Substitutions in a minibinder against a Burkholderiales metal-binding protein

The target is a metal-binding protein from Burkholderiales: MSALIICTTCADGQGQALLEAVENEALARDWLLPVRGQACMAACKQSCTAALQGPGKHSYLFGQLAPDAASVDALLSVAAQHSEPGDGLLAWDRRPDRLKGGLVARLPPLGL

The starting minibinder is: MTIEDVKDYVESKGLEAKIEKEEEGSTLYVKAGNKTYPFQASDDPDNASIVYLFLKLLIEQLS

Predicted starting complex, target first:
């Protein structure tokens, strides 16, 4: 199962606000999505950042996020997509517009 | 640092690498053994540095 990880230390408190907004919306949608906060040291210049990770799946790091409904909806959409069976690649055609400009990096599954 | 700088680093370690342009930035394909591993980064220099740091750690572990 995929986890959505939100940086809580970036953007002067906005990361914590984004984490809370994502948690609240996932609860409102009755989604059993693992969401957690974590300090993210690598992408401070990208505003709020979030990552998607899962066993045997490509990892994604997105930046240029904010604690607003568009970012929350986009993150939940790609988290659901990433949780589908497979290697976690997110199709461009299914990528919310909010996340079509903020990719920081995509990394291959662990186990090199 | 650019994604091409990262490719040069990987090649300096004796691995084959290739860059392909994507809708979002570029993908660096690194060939190790019989497998090819795709690393994607946007065109922002700070983002390519993230891929570089990850690759540097992984290559050191493979050594």
């Amino acid at each position: 199962m995929s986890a959505l990880i939100i940086c809580t230390t970036c953007a002067d408190g906005q990361g914590q606000a984004l984490l809370e907004a994502v948690e609240n919306e996932a609860l409102a949608r009755d989604w059993l999505l693992p969401v957690r906060g974590q300090a993210c040291m690598a992408a401070c210049k990208q505003s709020c950042t979030a990552a998607l990770q899962g066993p045997g799946k490509h990892s994604y790091l997105f930046g240029q996020l904010a604690p607003d409904a568009a970012s929350v909806d986009a993150l939940l959409s790609v988290a659901a997509q990433h949780s589908e069976p497979g290697d976690g690649l997110l199709a461009w055609d299914r990528r919310p517009d909010r996340l079509k400009g903020g990719l920081v990096a995509r990394l291959p599954p662990l186990g090199l | 640092m650019t994604i091409e700088d990262v490719k040069d680093y990987v090649e300096s370690k004796g691995l084959e690498a290739k860059i392909e342009k994507e809708e979002e930035g570029s993908t660096l394909y690194v060939k190790a053994g019989n497998k090819t591993y795709p690393f994607q980064a946007s065109d922002d220099p700070d983002n390519a540095s993230i891929v570089y740091l990850f690759l540097k750690l992984l290559i050191e572990q493979l050594s």

All structures and effects described here come from computer predictions of the interface, not from measurements.

What does N47I, in the binder's second helix, do to the starting design? Predicted affinity falls, and the starting design remains the baseline. N47 hydrogen-bonds to target Q46 and rests against target V104. The mutant cannot be placed reliably on the target, so it is only an inference that branched isoleucine fits this spot poorly.

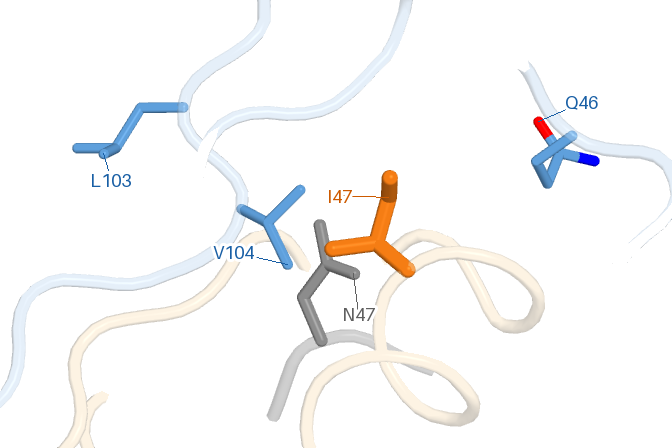
N47I near target Q46, L103 and V104, with the old side chain in gray, the new one in orange and target residues in blue. Only one of the repeated predictions is pictured each time, with dashes for its possible hydrogen bonds; the text goes by what most predictions agree on, which may be fewer bonds.

What happens with A41G, in the binder's third strand? This mutant is expected to be a weaker binder and is dropped. A41 only grazes target V104 and A105, yet with glycine no dependable bound arrangement emerges. Glycine's flexibility may unsettle the strand.

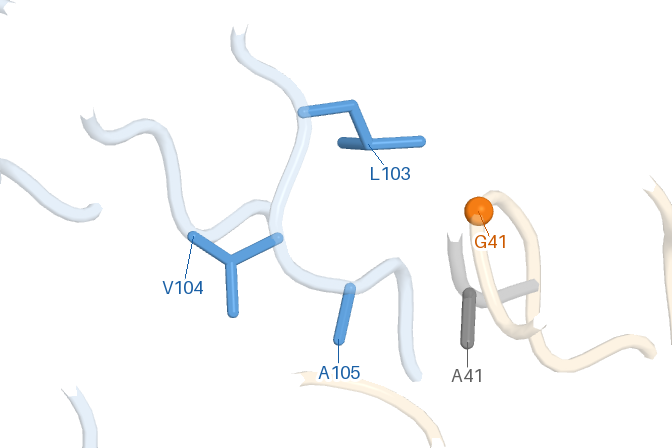
A41G, with the mutant laid onto the earlier design's pose, beside target L103, V104 and A105.

Does K35R, earlier in the same strand, make a difference? Predicted affinity is about the same, so the baseline stays. K35 has no lasting contact with the target, and arginine keeps the positive charge while only brushing target L112.

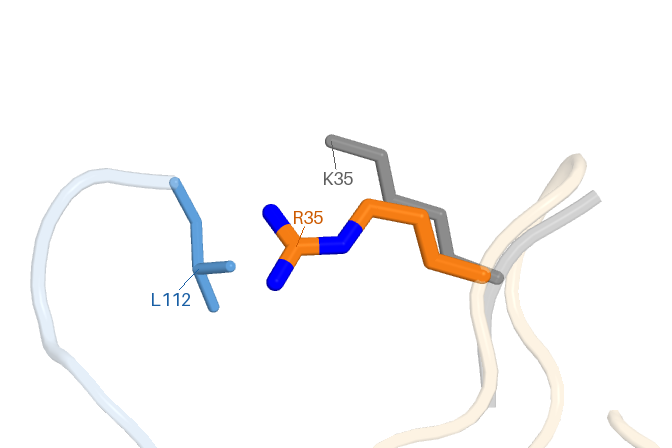
K35R beside target L112.

How do Q40L in the third strand and N47A in the second helix fare together? They are predicted to improve binding, and this mutant becomes the baseline. Like glutamine, L40 lies against target L103 and R106 and forms a backbone hydrogen bond with R106, though the side-chain hydrogen bond is gone. A47 gives up the bond to target Q46 but stays against target V104.

Nearby, binder S42 now touches target V104 and bonds to its backbone, and binder Y37 reaches target L110. Binder E23 leaves target W92, while binder E24 loses target K100 and its bond to the target's L103 backbone. Nonpolar side chains may settle better around target L103 and V104, but neither substitution can be credited alone.

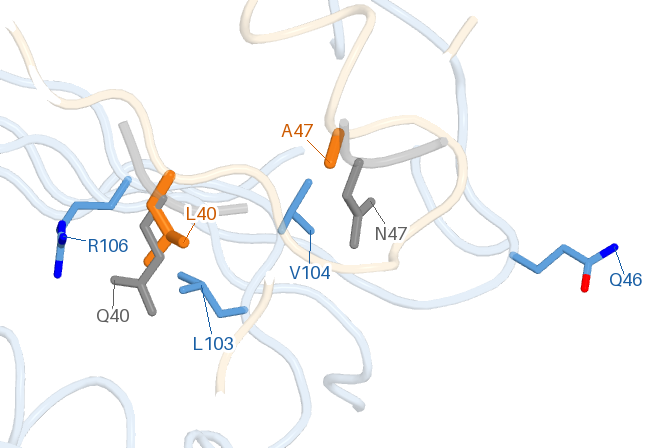
Q40L and N47A with target Q46, L103, V104 and R106.

What about L40K, paired with I50L in the second helix? Predicted affinity falls sharply, and neither is kept. K40 retains leucine's contacts, and L50 leans on target L61, where isoleucine only skimmed target L61, V104 and A105. The main loss is elsewhere: binder E24 parts from target W92 and L103 and breaks its salt bridge with target R95. A positive charge beside target R106 could be responsible, although I50L may contribute.

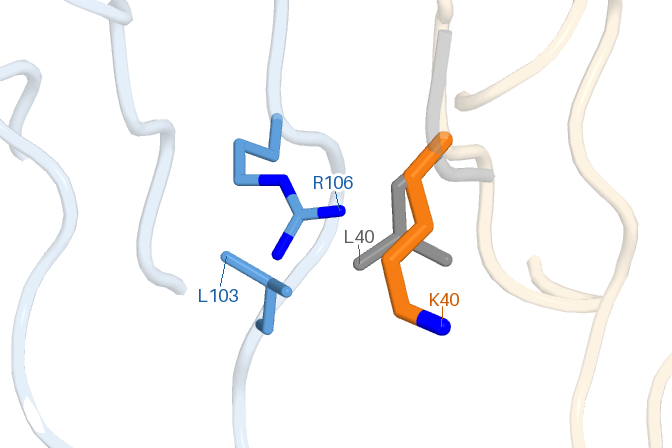
L40K with target L103 and R106.

What if K35R is combined with F54S, in the second helix? The mutant is expected to be a stronger binder, and both substitutions enter the baseline. R35 again only brushes target L112, and serine still meets target L107. Binder L58 gains contact with target L110, while binder F39 loses target L107. Since K35R alone changed little in the starting design, F54S is the likelier cause, perhaps because removing the ring lets the helix settle differently.

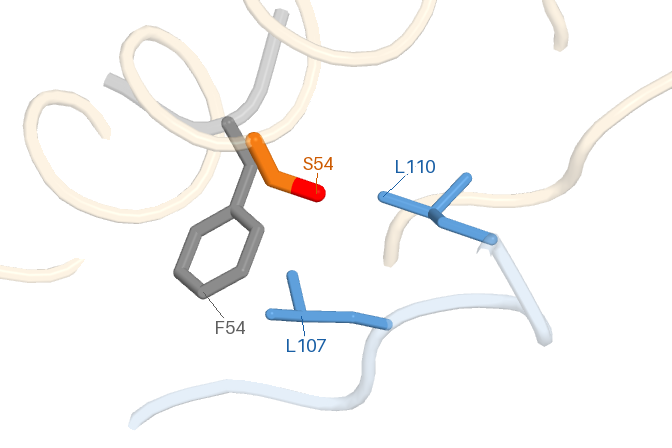
F54S with target L107 and L110.

How does the charge reversal E23R, in a binder loop, turn out? Predicted affinity rises, and R23 is carried forward. In the baseline, E23 has no persistent partner on the target, whereas arginine lies against target W92. Its flat, positively charged tip suits an electron-rich tryptophan ring, which plausibly explains the gain.

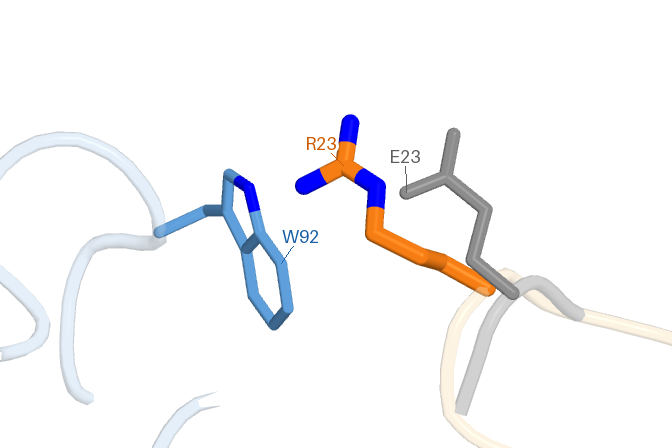
E23R beside target W92.

Does Y37F, which removes a hydroxyl from the third strand, matter? Predicted binding hardly changes, and tyrosine stays. Either ring sits against target P108 and L110, suggesting that the ring makes this contact and the hydroxyl adds little.

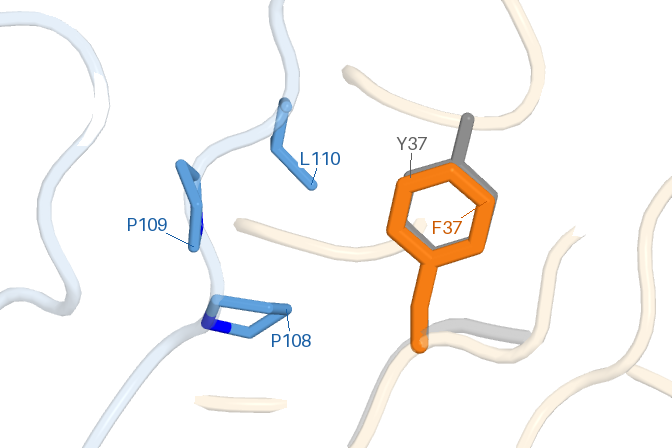
Y37F with target P108, P109 and L110.

What comes of shortening a second-helix side chain with I50V? The mutant is expected to bind about as well as the baseline, which keeps I50. In this baseline isoleucine touches target A42, while valine instead meets target L61, A105 and L107. One set of nonpolar contacts seems to replace another without net benefit.

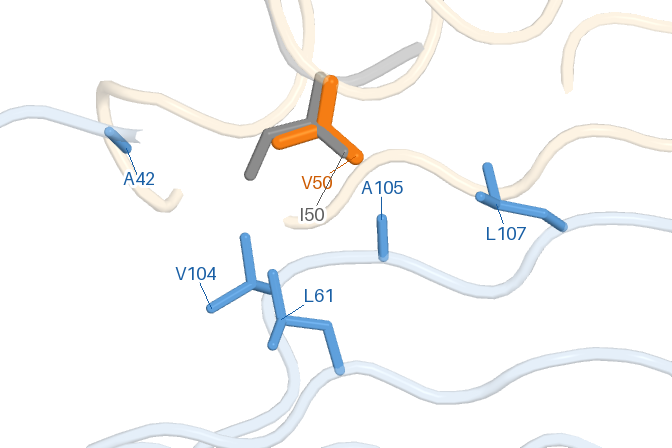
I50V among target A42, L61, V104, A105 and L107.

What is the effect of E24D, next to R23 in the binder's loop? It is predicted to impair binding and is set aside. E24 forms a salt bridge with target R95 and lies along target W92 and L103. Aspartate has the same charge but is one methylene shorter, and it scarcely reaches these residues. The position appears to need length as well as charge.

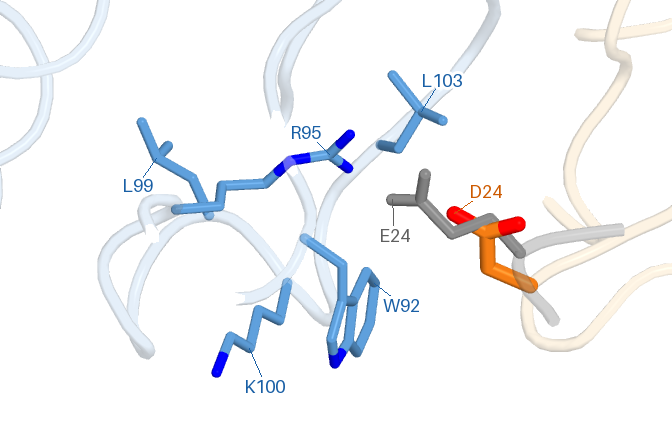
E24D with target W92, R95, L99, K100 and L103.

How does the second helix take an aromatic ring, as in I50F? Predicted affinity falls, so I50 remains. Phenylalanine keeps the contact with target A42 and adds target L61 and V104, so the contacts alone do not explain the decline. With valine tolerated here, the ring may simply be too bulky for a comfortable fit.

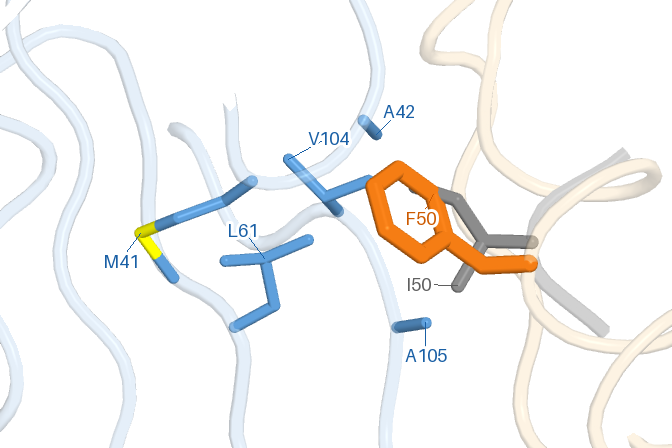
I50F among target M41, A42, L61, V104 and A105.

What follows from the loop substitution D44L together with I59V in the second helix? The result is expected to be a weaker binder, and the baseline holds. D44 forms a salt bridge with target K45 and touches target V104. Leucine keeps V104 and reaches target Q64 and G102, but cannot pair with the lysine, and binder D46 loses its own bridge to target K45. Neither residue at binder position 59 engages the target. Lost charge pairing is a likely reason, though an effect of I59V on the fold cannot be excluded.

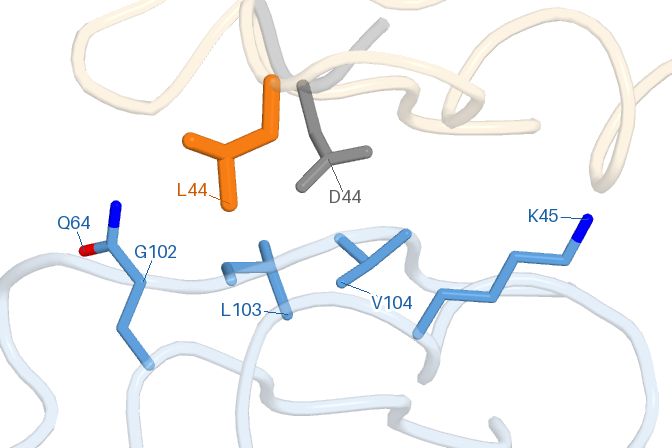
D44L with target K45, Q64, G102, L103 and V104.

Where does L40Y, in the third strand, lead? It is predicted to impair binding severely, and leucine stays. Tyrosine preserves the contacts with target L103 and R106, including the backbone hydrogen bond, and adds target A105. However, binder R23 and E24 both come away from target W92, and the salt bridge from E24 to target R95 breaks. The mutant containing L40K also disturbed E24, so a side chain longer than leucine may displace that loop.

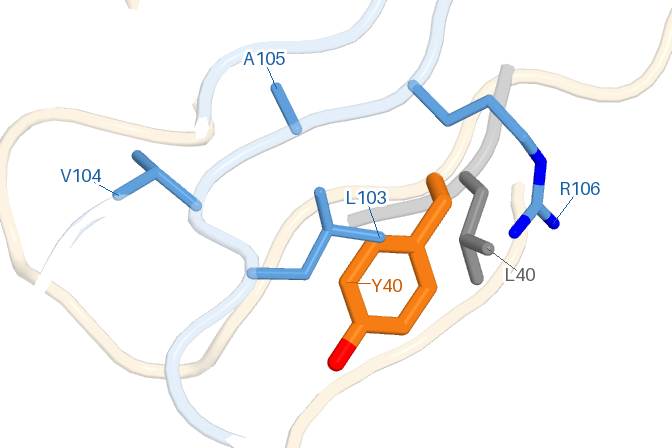
L40Y with target L103, V104, A105 and R106.

What happens when R23I and E24D alter that loop together? Predicted affinity falls steeply, and both are discarded. I23 does not hold arginine's contact with target W92. D24 loses target W92 and the salt bridge to target R95, keeping only a faint touch on target L103. E24D alone cost less on the same baseline, which suggests that R23 makes a contribution of its own.

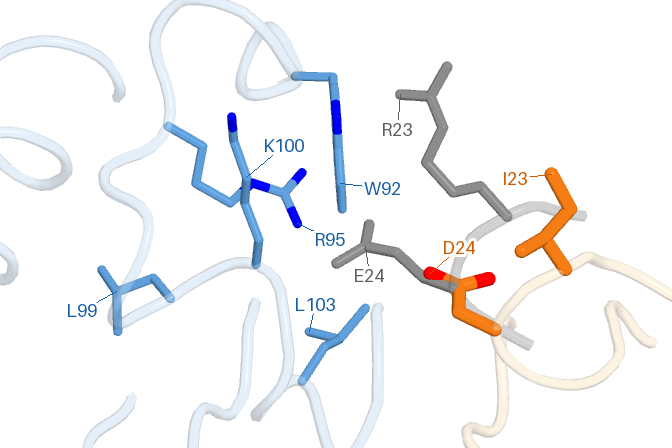
R23I and E24D with target W92, R95, L99, K100 and L103.

Does M1Q, at the binder's N-terminus, have any effect? The mutant is expected to be a stronger binder and becomes the baseline. Neither methionine nor the more polar glutamine has a stable contact with the target, so the contacts offer no explanation.

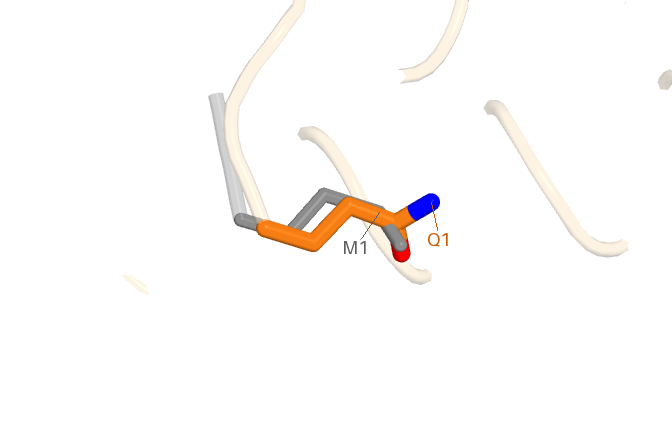
M1Q, with no target residue close enough to be drawn.

How does A47I play out in the second helix? Predicted affinity falls a long way, and alanine is retained. Isoleucine still meets target V104, but binder S42 loses its hydrogen bonds to the backbone of target L103 and V104, and binder D44 loses touch with V104. The larger side chain probably props the surfaces apart, a reading that also fits N47I.

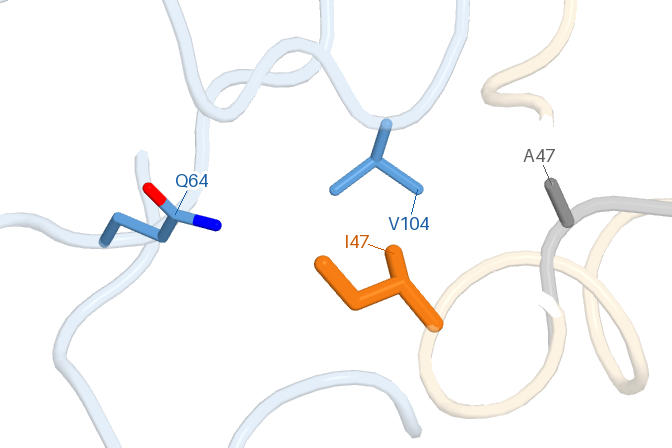
A47I, with the old binder laid onto the new pose, beside target Q64 and V104.

What do the loop substitutions E24D and D44K do in combination? They are predicted to impair binding greatly, and neither is adopted. D24 loses target W92, R95 and L103 and merely grazes target K100. K44 touches target Q64, G102 and V104 and hydrogen-bonds to the backbone of target G101 and L103, while binder I50 gains target L61. Yet the salt bridge from position 44 to target K45 is gone, and binder D46 no longer rests on that lysine. The drop exceeds that of E24D alone on the previous baseline, suggesting that the new contacts do not replace the charge pair.

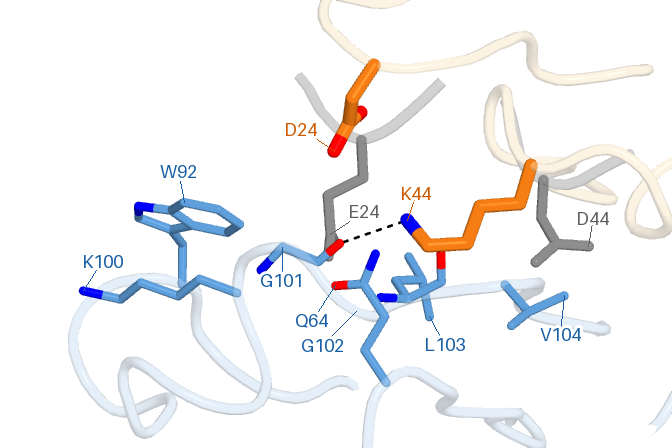
D44K and E24D with target Q64, W92, K100, G101, L103 and V104.

Does placing a charge in the second helix with S54D change anything? Predicted affinity stays roughly level, and serine is kept. Aspartate contacts target L107 as serine does, although binder D46 no longer nestles against target K45. Position 54 appears to accept either small polar side chain.

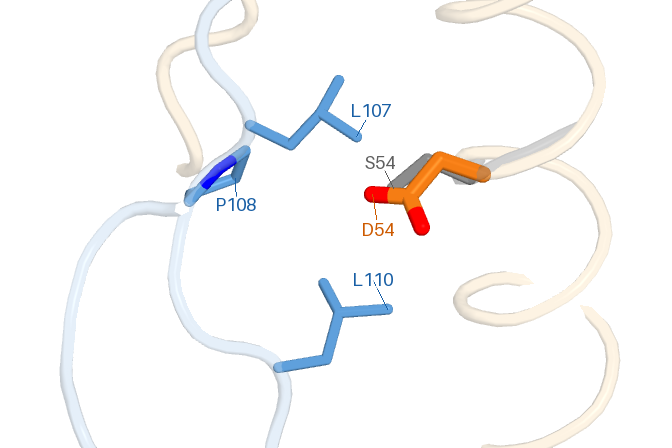
S54D with target L107, P108 and L110.

The best design overall carries M1Q, E23R, K35R, Q40L, N47A and F54S. Its interface is confidently modelled, and it is expected to be a much stronger binder than the starting design. Its sequence is: QTIEDVKDYVESKGLEAKIEKEREGSTLYVKAGNRTYPFLASDDPDAASIVYLSLKLLIEQLS

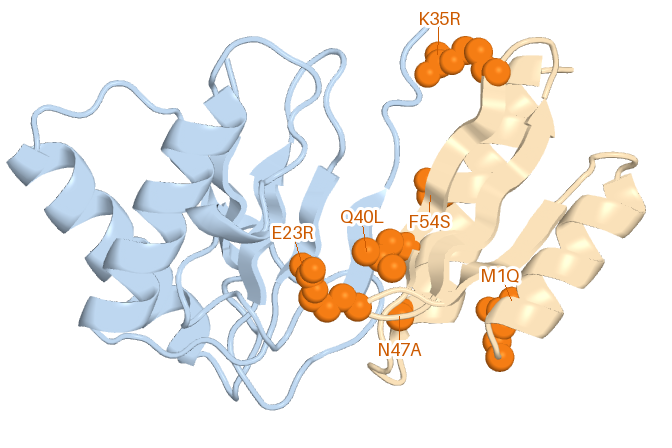
The final complex, with the target in pale blue, the binder in pale orange and side chains that differ from the start as orange spheres.

What, then, does this target want from a binder? The predictions favor a strand running along target residues L103 to P108, with a backbone hydrogen bond from binder position 40 to target R106. Leucine suits position 40, and either tyrosine or phenylalanine serves at binder position 37, near target P108. In one binder loop, they favor long charged side chains: R23 against target W92, and E24 reaching target R95. Beyond the strand, they favor binder S42 bonding to the target backbone, a small alanine at 47 against target V104, and acidic residues at 44 and 46 facing target K45.

Along the binder's second helix, isoleucine or valine fits at 50, serine or aspartate fits at 54, and L58 meets target L110. Glutamine at binder position 1 is favored for no visible reason. The predictions argue against glycine at 41, a shortened acid at 24, tyrosine at 40, isoleucine at 47 and phenylalanine at 50. On the less direct evidence of paired substitutions, they also disfavor lysine at 40, isoleucine at 23 and removing the acid at 44. Extra local contacts bring no predicted benefit when they cost the neighboring salt bridges.